The target is a biotin carboxylation domain-containing protein from Bilateria, possibly a single domain of it.

Target sequence: MDAKCVFFCYIGRSKIEKVLIANRGEIACRVMRTAKKMGVQSVAVYSEADRNSMHVSLADEAYLIGPAASQQSYLRGDKILQVAKESGAQAVHPGYGFLSENTEFAELCKKENIIFIGPPSSAIRDMGIKR

Starting minibinder sequence: QKSSFKKKAKYLWQKDLSQDELTKNLKKLINNEEDFVFAFFFLVLFEELREKGYSSEDAEKKIARFFALWQ

Modelled complex:
Amino acid sequence: MDAKCVFFCYIGRSKIEKVLIANRGEIACRVMRTAKKMGVQSVAVYSEADRNSMHVSLADEAYLIGPAASQQSYLRGDKILQVAKESGAQAVHPGYGFLSENTEFAELCKKENIIFIGPPSSAIRDMGIKR
Amino acid sequence: QKSSFKKKAKYLWQKDLSQDELTKNLKKLINNEEDFVFAFFFLVLFEELREKGYSSEDAEKKIARFFALWQ
């Protein structure tokens, strides 16, 4: 038995098997390619304007989350977490932009027992990353 | 004491491995959620830096800065 697999089970999850990508376009496709190489299924979210985008077709699953405006779609952390729960995704990768530097979203993921794939929220706050 | 995973991961980044080789080696080192998050985040970042034309050396420098900030 692989000791790494057993250790993962001990911390409450046997393995991270599904990741939601909270982004679109080139960065979302890149995250999905990495997920595939790591043996992890990908969940896309998309706005109405991005229904036919490459990242939607590349993902293992895809969910509509709102209209074209990002404030009503890719910036809706509540809807993204709802999709994570519905799809069974155990983690969210925000890519860059949108919610990737949002400390509150990173903390909400932790509260909801969804892994945020990014630096700890304290590091996000300390980095002072420009937009 | 700092995670041995980050130390081993930093060593692997410096070896000029292909993205596939790097991914394979990092997967073997993952022992917990924090290792997974770190590996996934940096694999995506490294691929992006390579695709945007950064040399392996320049990409490694940028990644090393993020390693330092992750603490």
């Amino acid at each position: 038995m692989d000791a790494k697999c057993v250790f993962f089970c001990y911390i409450g999850r046997s393995k991270i098997e599904k990741v939601l990508i909270a982004n679109r376009g080139e960065i979302a496709c890149r995250v999905m390619r990495t997920a595939k190489k790591m043996g992890v299924q990908s969940v896309a979210v998309y706005s109405e304007a991005d229904r036919n985008s490459m990242h939607v077709s590349l993902a293992d699953e895809a969910y509509l989350i709102g209209p074209a405006a990002s404030q009503q779609s890719y910036l809706r952390g509540d809807k993204i977490l709802q999709v994570a729960k519905e799809s069974g995704a155990q983690a969210v990768h925000p890519g860059y932009g949108f919610l990737s530097e949002n400390t509150e979203f990173a903390e909400l993921c932790k509260k909801e027992n969804i892994i945020f794939i990014g630096p700890p929220s304290s590091a996000i706050r300390d980095m002072g990353i420009k937009r | 004491q700092k995670s041995s995973f980050k130390k081993k991961a930093k060593y692997l980044w410096q070896k000029d491995l292909s993205q596939d080789e790097l991914t394979k080696n990092l997967k073997k080192l993952i022992n917990n959620e924090e290792d997974f998050v770190f590996a996934f985040f940096f694999l995506v970042l490294f691929e992006e830096l390579r695709e945007k034309g950064y040399s392996s050396e320049d990409a490694e420098k940028k990644i090393a800065r993020f390693f330092a900030l992750w603490q």

All complexes described here are computer models, and the binding outcomes are predicted from them rather than measured.

## Mutant 1: p.Glu51Asp

The substitution p.Glu51Asp shortens an acidic side chain on binder helix 3. Glu51 forms salt bridges with the target's Arg30 and Arg33, but also lies near the like charge of its Glu26.

Computed binding is about level with that of the starting design, which remains the reference, meaning the best design so far. Asp51 keeps the bridge to Arg30 and leaves both Arg33 and Glu26. Nearby, binder Glu47 gains a bridge to target Arg30, and binder Glu48 a hydrogen bond to target Tyr96. These gains and the reduced repulsion may offset the lost attraction.

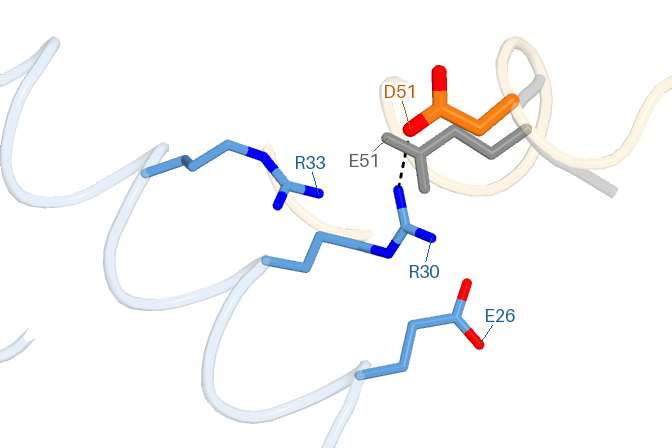
The site of p.Glu51Asp, with the old side chain in gray, the new one in orange, and target Glu26, Arg30 and Arg33 in blue. These views use one predicted model apiece and draw its polar contacts as dashes; the discussion ignores those that don't recur across predictions.

## Mutant 2: p.Phe40Trp

Phe40, on binder helix 3, sits in a largely hydrophobic pocket formed by target Val31, Thr34, Ala35, Met38, His93 and Ile117. With p.Phe40Trp, its single ring becomes a fused pair.

The mutant comes out far behind in the prediction and is dropped. The model cannot place it reliably, so there are no new contacts to interpret. Plausibly, the indole is too large for the pocket.

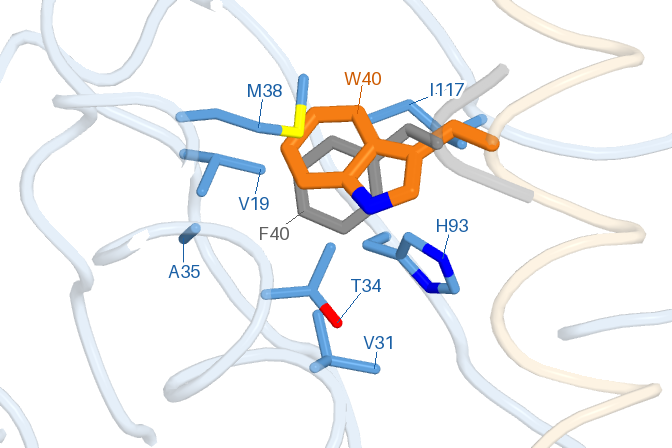
A view of p.Phe40Trp among target Val31, Thr34, Met38, His93 and Ile117.

## Mutant 3: p.Asn32Gln

In a binder loop, p.Asn32Gln lengthens an amide side chain that only grazes target Ile11.

The prediction hardly moves, and Asn32 stays. Gln32 brushes target Cys9 instead, just as lightly. A residue so marginal to the interface probably has little to gain or lose from a conservative change.

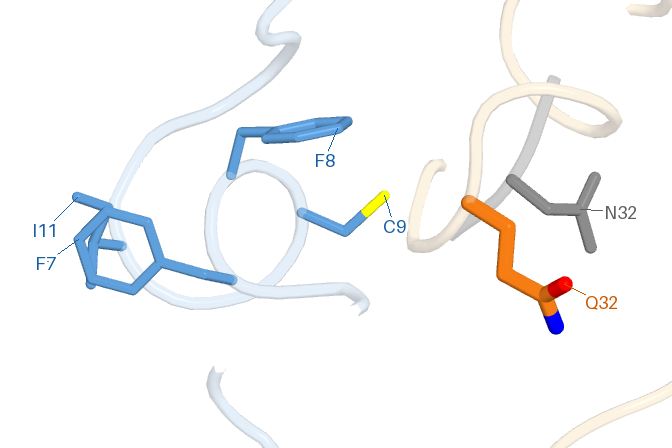
The loop substitution p.Asn32Gln near target Phe7, Phe8, Cys9 and Ile11.

## Mutant 4: p.Phe36Ile

Binder Phe36, on helix 3, rests against target Ile16, Met38 and Val40. The substitution p.Phe36Ile trades its ring for a smaller, branched side chain.

Computed binding goes down, so Phe36 is retained. Ile36 still meets Ile16 but no longer reaches Met38 or Val40. Hydrophobic character alone seems insufficient here, as the side chain apparently needs the ring's reach to span this patch.

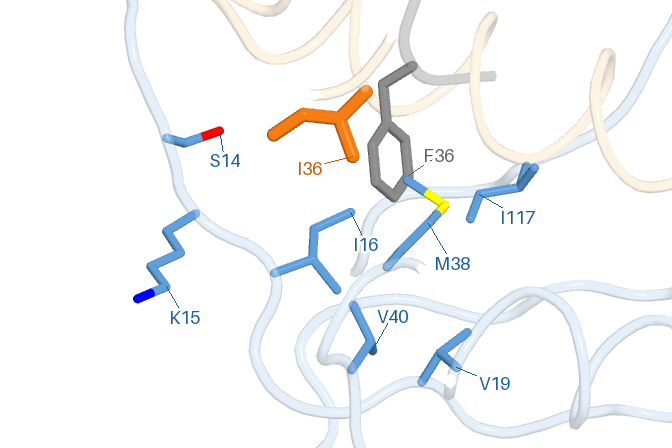
Position 36 in p.Phe36Ile, with target Ile16, Val19, Met38 and Val40.

## Mutant 5: p.Phe41Asn

With p.Phe41Asn, a small polar amide replaces a ring on binder helix 3 that lies against Gly118 and Pro119 in a target loop.

This mutant comes out ahead in the prediction and becomes the reference. Asn41 still touches Pro119 and adds hydrogen bonds to target His93 and the backbone of target Ile117. Other contacts adjust: binder Gln19 now meets target Lys37, for example, while binder Lys27 loses its hydrogen bond to that residue's backbone. The likely source of the gain is that an amide can pair with polar groups that a phenyl ring cannot satisfy.

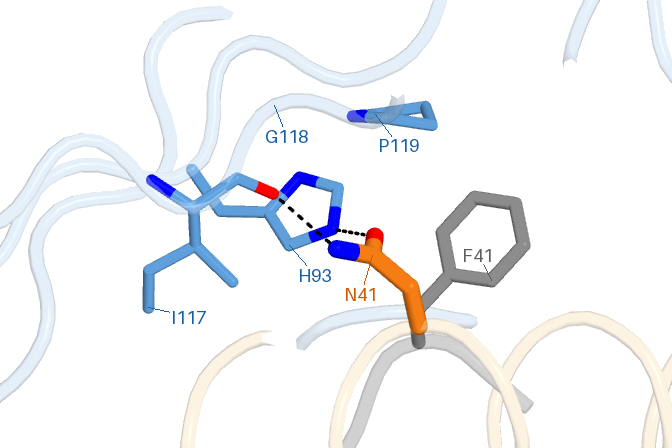
The substitution p.Phe41Asn beside target His93, Ile117, Gly118 and Pro119.

## Mutant 6: p.Lys27Met

In the new reference, Lys27 on binder helix 2 leans on target Met38. The substitution p.Lys27Met removes its charge while keeping a long, flexible chain.

Computed binding goes up, and the reference now carries p.Lys27Met + p.Phe41Asn. Met27 contacts target Phe7 and Cys9 as well as Met38, and binder Phe36 picks up target Ile11. These nonpolar neighbors probably suit an uncharged side chain better than lysine, whose charged tip is costly to withdraw from water.

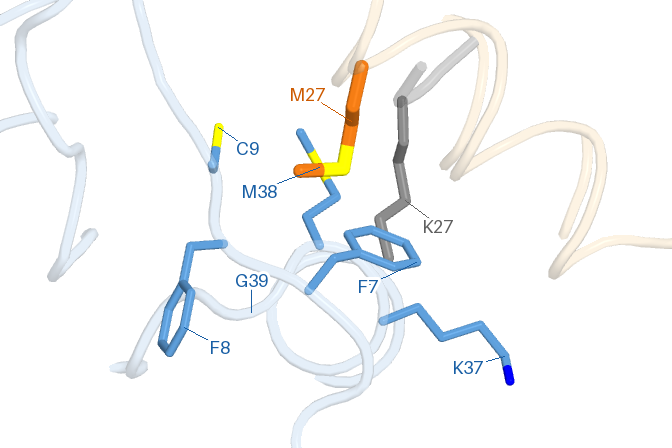
A close view of p.Lys27Met with target Phe7, Cys9, Lys37 and Met38.

## Mutant 7: p.Leu69Lys

On binder helix 4, p.Leu69Lys puts a positive charge in place of a leucine that touches target Ala123 and Met127.

The two designs are roughly tied in the prediction, leaving the reference as it is. Lys69 loses Met127 and only skims Ala123. That this costs so little suggests the leucine's contacts are a minor part of the interface.

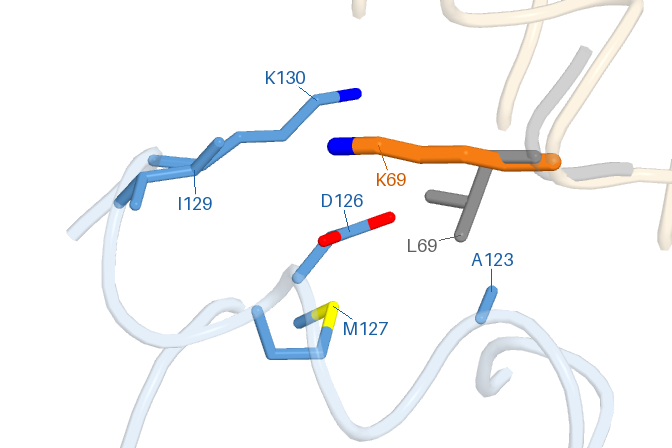
The surroundings of p.Leu69Lys, including target Ala123, Asp126 and Met127.

## Mutant 8: p.Phe40Met

The substitution p.Phe40Met places a flexible chain in the pocket where binder Phe40 now meets target Val19, Val31, Thr34, Ala35, Met38, His93 and Ile117.

Computed binding holds about steady, and Phe40 stays. Met40 keeps Ala35, Met38, His93 and Ile117 but gives up the rest. Binder Phe36 gains target Val19 and Val40 while losing Ile11, and binder Asn41 loses its backbone hydrogen bond to Ile117. Methionine seems to fill enough of the pocket, perhaps helped by the neighboring ring.

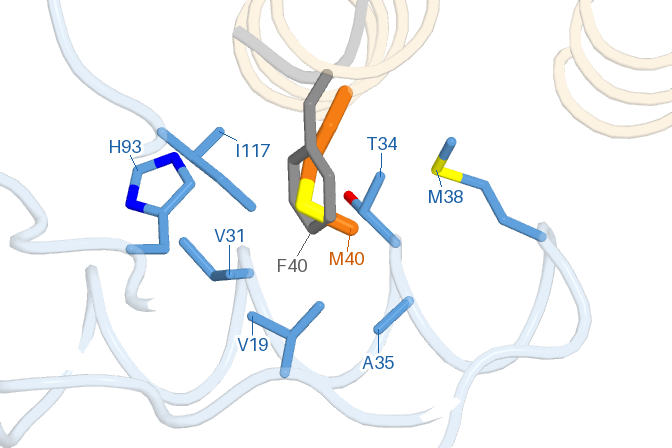
The substitution p.Phe40Met amid target Val19, Val31, Ala35, Met38, His93 and Ile117.

## Mutant 9: p.Glu47Asp

Glu47, on binder helix 3, lies along target Arg30 and forms salt bridges with it and with Arg33. In p.Glu47Asp, the acid is shorter by one methylene.

No real difference appears in the prediction, so the reference stands. Asp47 preserves the packing and the bridges. Arginines are long and flexible, which may let them meet a carboxylate at either length.

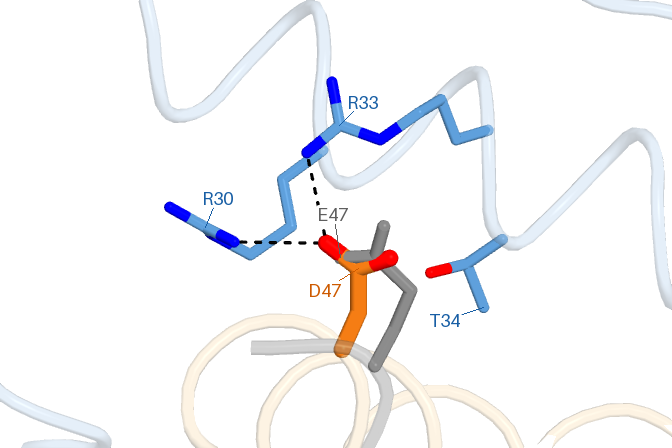
A view of p.Glu47Asp with target Arg30, Arg33 and Thr34.

## Mutant 10: p.Met27Val

With p.Met27Val, a short, branched residue replaces the binder methionine that contacts target Phe7, Cys9 and Met38.

Computed binding is essentially unchanged, and Met27 is carried forward. Val27 reaches the same target residues. This suggests that the earlier gain over lysine comes from a nonpolar side chain that fits, with no special need for sulfur or length.

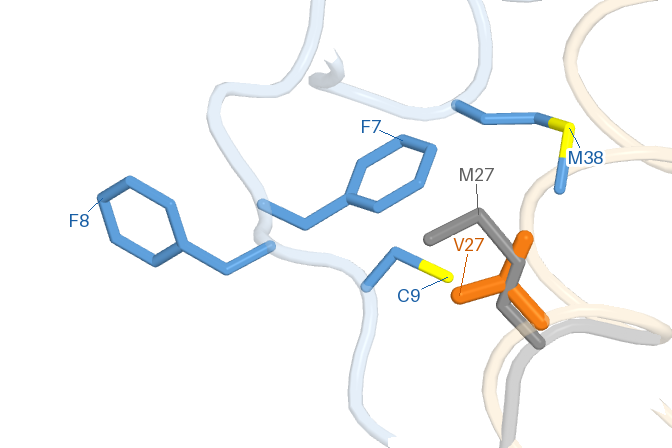
The substitution p.Met27Val next to target Phe7, Phe8, Cys9 and Met38.

## Mutant 11: p.Met27Trp

At the same binder position, p.Met27Trp sets a broad aromatic group where methionine nestles among target Phe7, Cys9 and Met38.

The prediction puts this mutant behind, and it is set aside. Trp27 holds on to Phe7 alone. The rigid indole probably cannot settle into the space that methionine and valine both occupy, so a more hydrophobic residue need not pack better.

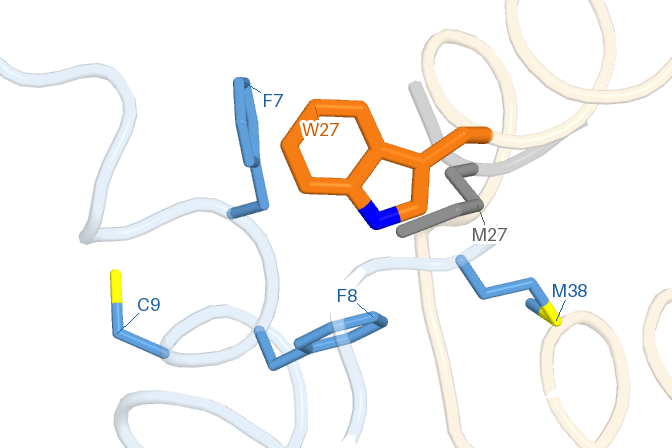
Target Phe7, Phe8, Cys9 and Met38 around p.Met27Trp.

## Mutant 12: p.Glu48Trp

Glu48, on binder helix 3, touches target Arg30 without forming a salt bridge. The substitution p.Glu48Trp exchanges its charge for aromatic bulk.

Computed binding falls, so Glu48 remains. Trp48 contacts target Arg30, Tyr96 and Ile129, but the binder shifts on the target. Although some contacts form elsewhere, binder Gln19, Phe36 and Val44 part from target Lys37, Ile11 and Arg30, respectively. Making room for the ring may cost more than it returns, and removing an acid near Arg30 may also matter.

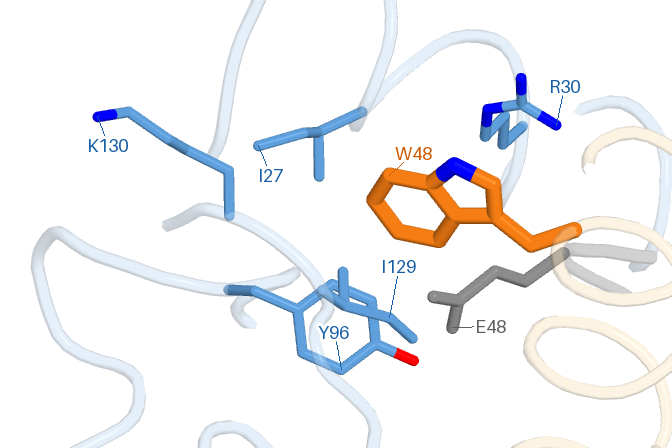
The substitution p.Glu48Trp with target Arg30, Tyr96 and Ile129, the old binder overlaid on the new pose.

## Mutant 13: p.Phe40Tyr

The substitution p.Phe40Tyr adds a hydroxyl to the binder ring enclosed by target Val19, Val31, Thr34, Ala35, Met38, His93 and Ile117.

Mutant and reference come out about even in the prediction, and Phe40 is kept. Tyr40 retains all these contacts and adds a hydrogen bond to the Val31 backbone. That bond may only repay the cost of burying the hydroxyl. The pocket thus appears to accept phenylalanine, methionine or tyrosine, but not the wider tryptophan.

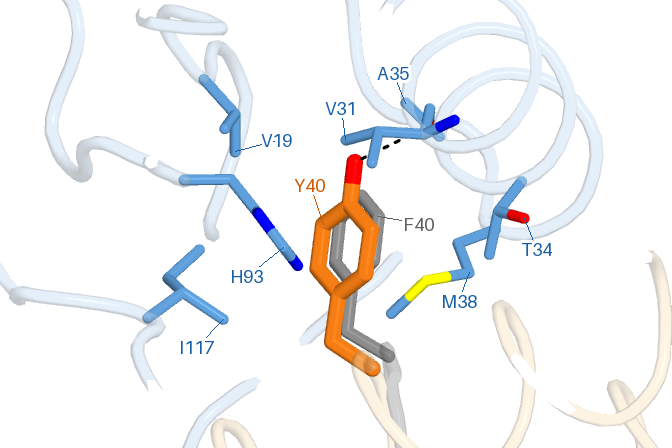
A view of p.Phe40Tyr among target Val31, Thr34, Ala35, Met38 and His93.

## Mutant 14: p.Glu33Trp

Near the start of binder helix 3, Glu33 lies against target Ile115. With p.Glu33Trp, that nonpolar neighbor faces a large aromatic side chain.

The mutant comes out behind in the prediction and is not adopted. Trp33 touches Ile115 and finds no new partner, while binder Phe36 loses target Ile11 and Ile117. The added bulk seems to disturb nearby packing without supplying a replacement.

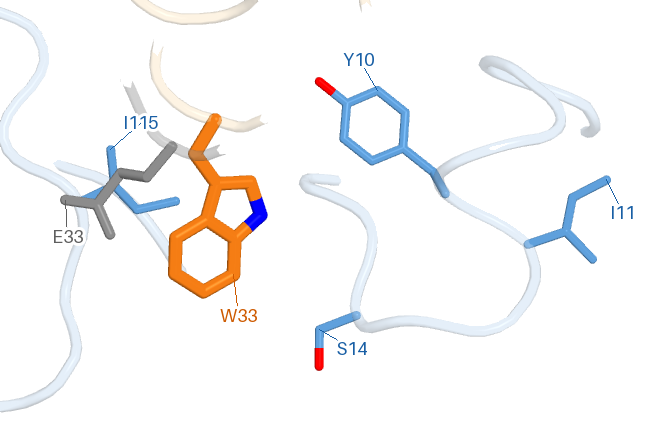
The site of p.Glu33Trp with target Tyr10, Ile11, Ser14 and Ile115.

## Mutant 15: p.Glu48Tyr

In p.Glu48Tyr, a phenol ring replaces the binder glutamate that rests on target Arg30.

Computed binding goes down, and the reference is unchanged. Tyr48 contacts target Arg30, Met127, Gly128 and Ile129, with a hydrogen bond to the Gly128 backbone. Binder Glu33 gains a salt bridge to target Arg13, while binder Phe36 loses target Ile11. These contacts do not readily explain the decline. Since tryptophan also loses ground here, the position may prefer a slimmer or negatively charged residue.

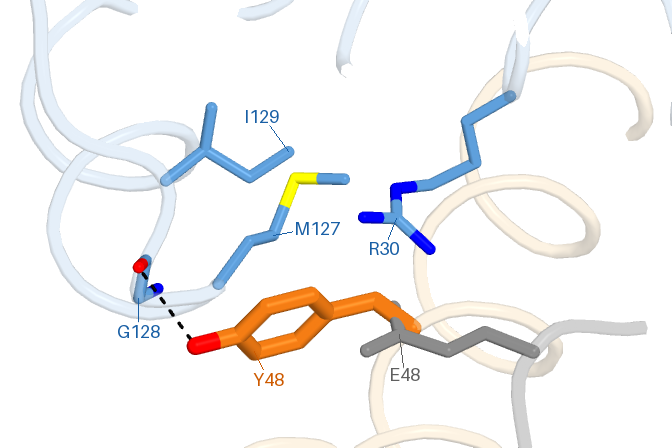
The substitution p.Glu48Tyr beside target Arg30, Met127, Gly128 and Ile129.

## Mutant 16: p.Glu51Asp

The substitution p.Glu51Asp returns, now in a binder carrying Met27 and Asn41. Glu51 still bridges to target Arg30 and Arg33, close to target Glu26.

Once more the prediction is about level, and Glu51 stays. Asp51 bridges only to Arg30, and this time remains near Glu26. The Arg33 bridge from this position therefore looks dispensable, perhaps because binder Glu47 also pairs with that arginine.

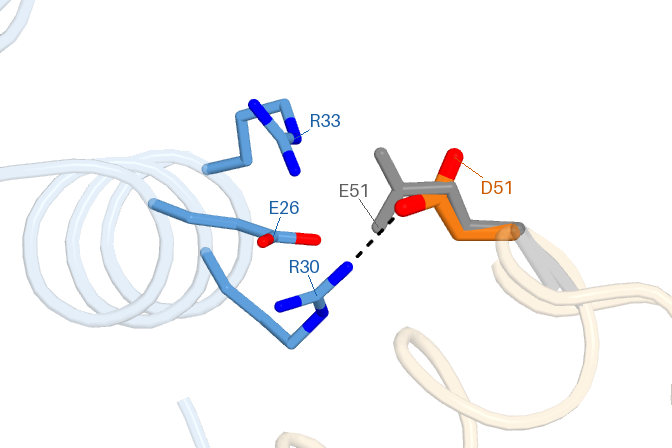
Target Glu26, Arg30 and Arg33 around p.Glu51Asp, with the old binder superimposed on the new pose.

## Mutant 17: p.Trp70Val

Trp70, on binder helix 4, covers the target loop at Gly118, Pro119 and Pro120. The substitution p.Trp70Val reduces it to a small, branched side chain.

Computed binding drops sharply, so Trp70 is retained. Val70 makes no lasting contact with the target. Binder Phe36 also loses target Ile11 and Ile117, and binder Asn41 its bond to the Ile117 backbone, although binder Asn41 and Lys62 gain contact with target Pro119 and Met127, respectively. Aromatic faces pack well against prolines, and the indole probably anchors this end of the binder in a way valine cannot.

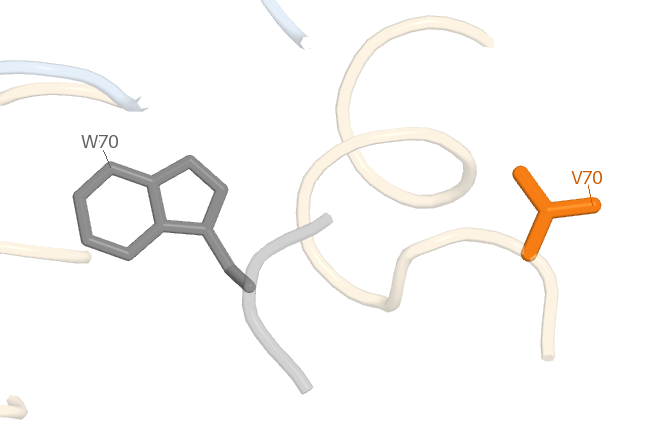
The substitution p.Trp70Val, with the old binder overlaid on the new pose and no target residue near enough to draw.

## Mutant 18: p.Val44Tyr

Val44, on binder helix 3, fits against Arg30, Val31 and Thr34 of a target helix. With p.Val44Tyr, a much longer side chain enters that space.

This mutant lands far behind in the prediction, and Val44 stays. Tyr44 touches Arg30 and Val31 and hydrogen-bonds to Arg30, but loses Thr34. Binder Glu47 loses its packing and salt bridge with Arg30, and binder Asn41 its bond to the backbone of target Ile117. The ring likely crowds a close fit between the helices.

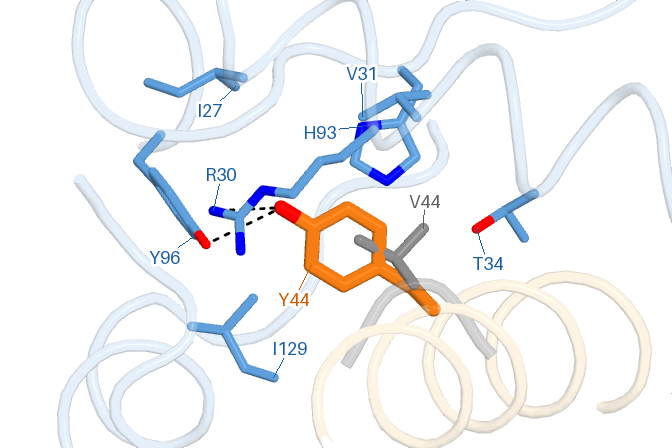
A view of p.Val44Tyr with target Arg30, Val31, Thr34, His93 and Tyr96.

## The resulting design and its lessons

The best design overall is p.Lys27Met + p.Phe41Asn, which comes out far ahead of the starting binder in the prediction and has a confidently modeled interface.

Final sequence: QKSSFKKKAKYLWQKDLSQDELTKNLMKLINNEEDFVFAFNFLVLFEELREKGYSSEDAEKKIARFFALWQ

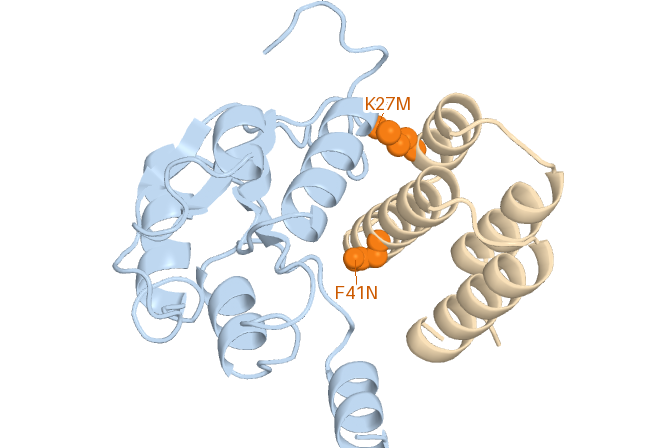
The whole final complex, with the target in pale blue, the binder in pale orange, and the side chains from p.Lys27Met + p.Phe41Asn as orange spheres.

The predictions favor a binder whose helix 3 presents a closely fitted nonpolar face: Phe36 spanning the patch around target Ile16 and Met38, phenylalanine, tyrosine or methionine at position 40, and compact Val44 against the target helix. Beside this face, they favor Asn41 for hydrogen bonds to target His93 and the Ile117 backbone. On the flanking binder helices, they favor methionine or valine at 27 and the broad ring of Trp70 over the target's prolines.

Acids at binder positions 47 and 51 complement target Arg30 and Arg33, and either one can be shortened with little predicted effect. Binder positions 32 and 69 tolerate the substitutions tried.

The changes to avoid, according to the predictions, are shrinking the binder's rings at 36 and 70, placing tryptophan at 27, 33, 40 or 48, and placing tyrosine at 44 or 48. On this target, computed binding improves when a side chain matches the polarity of its surroundings, while extra bulk brings no gain even when it adds contacts.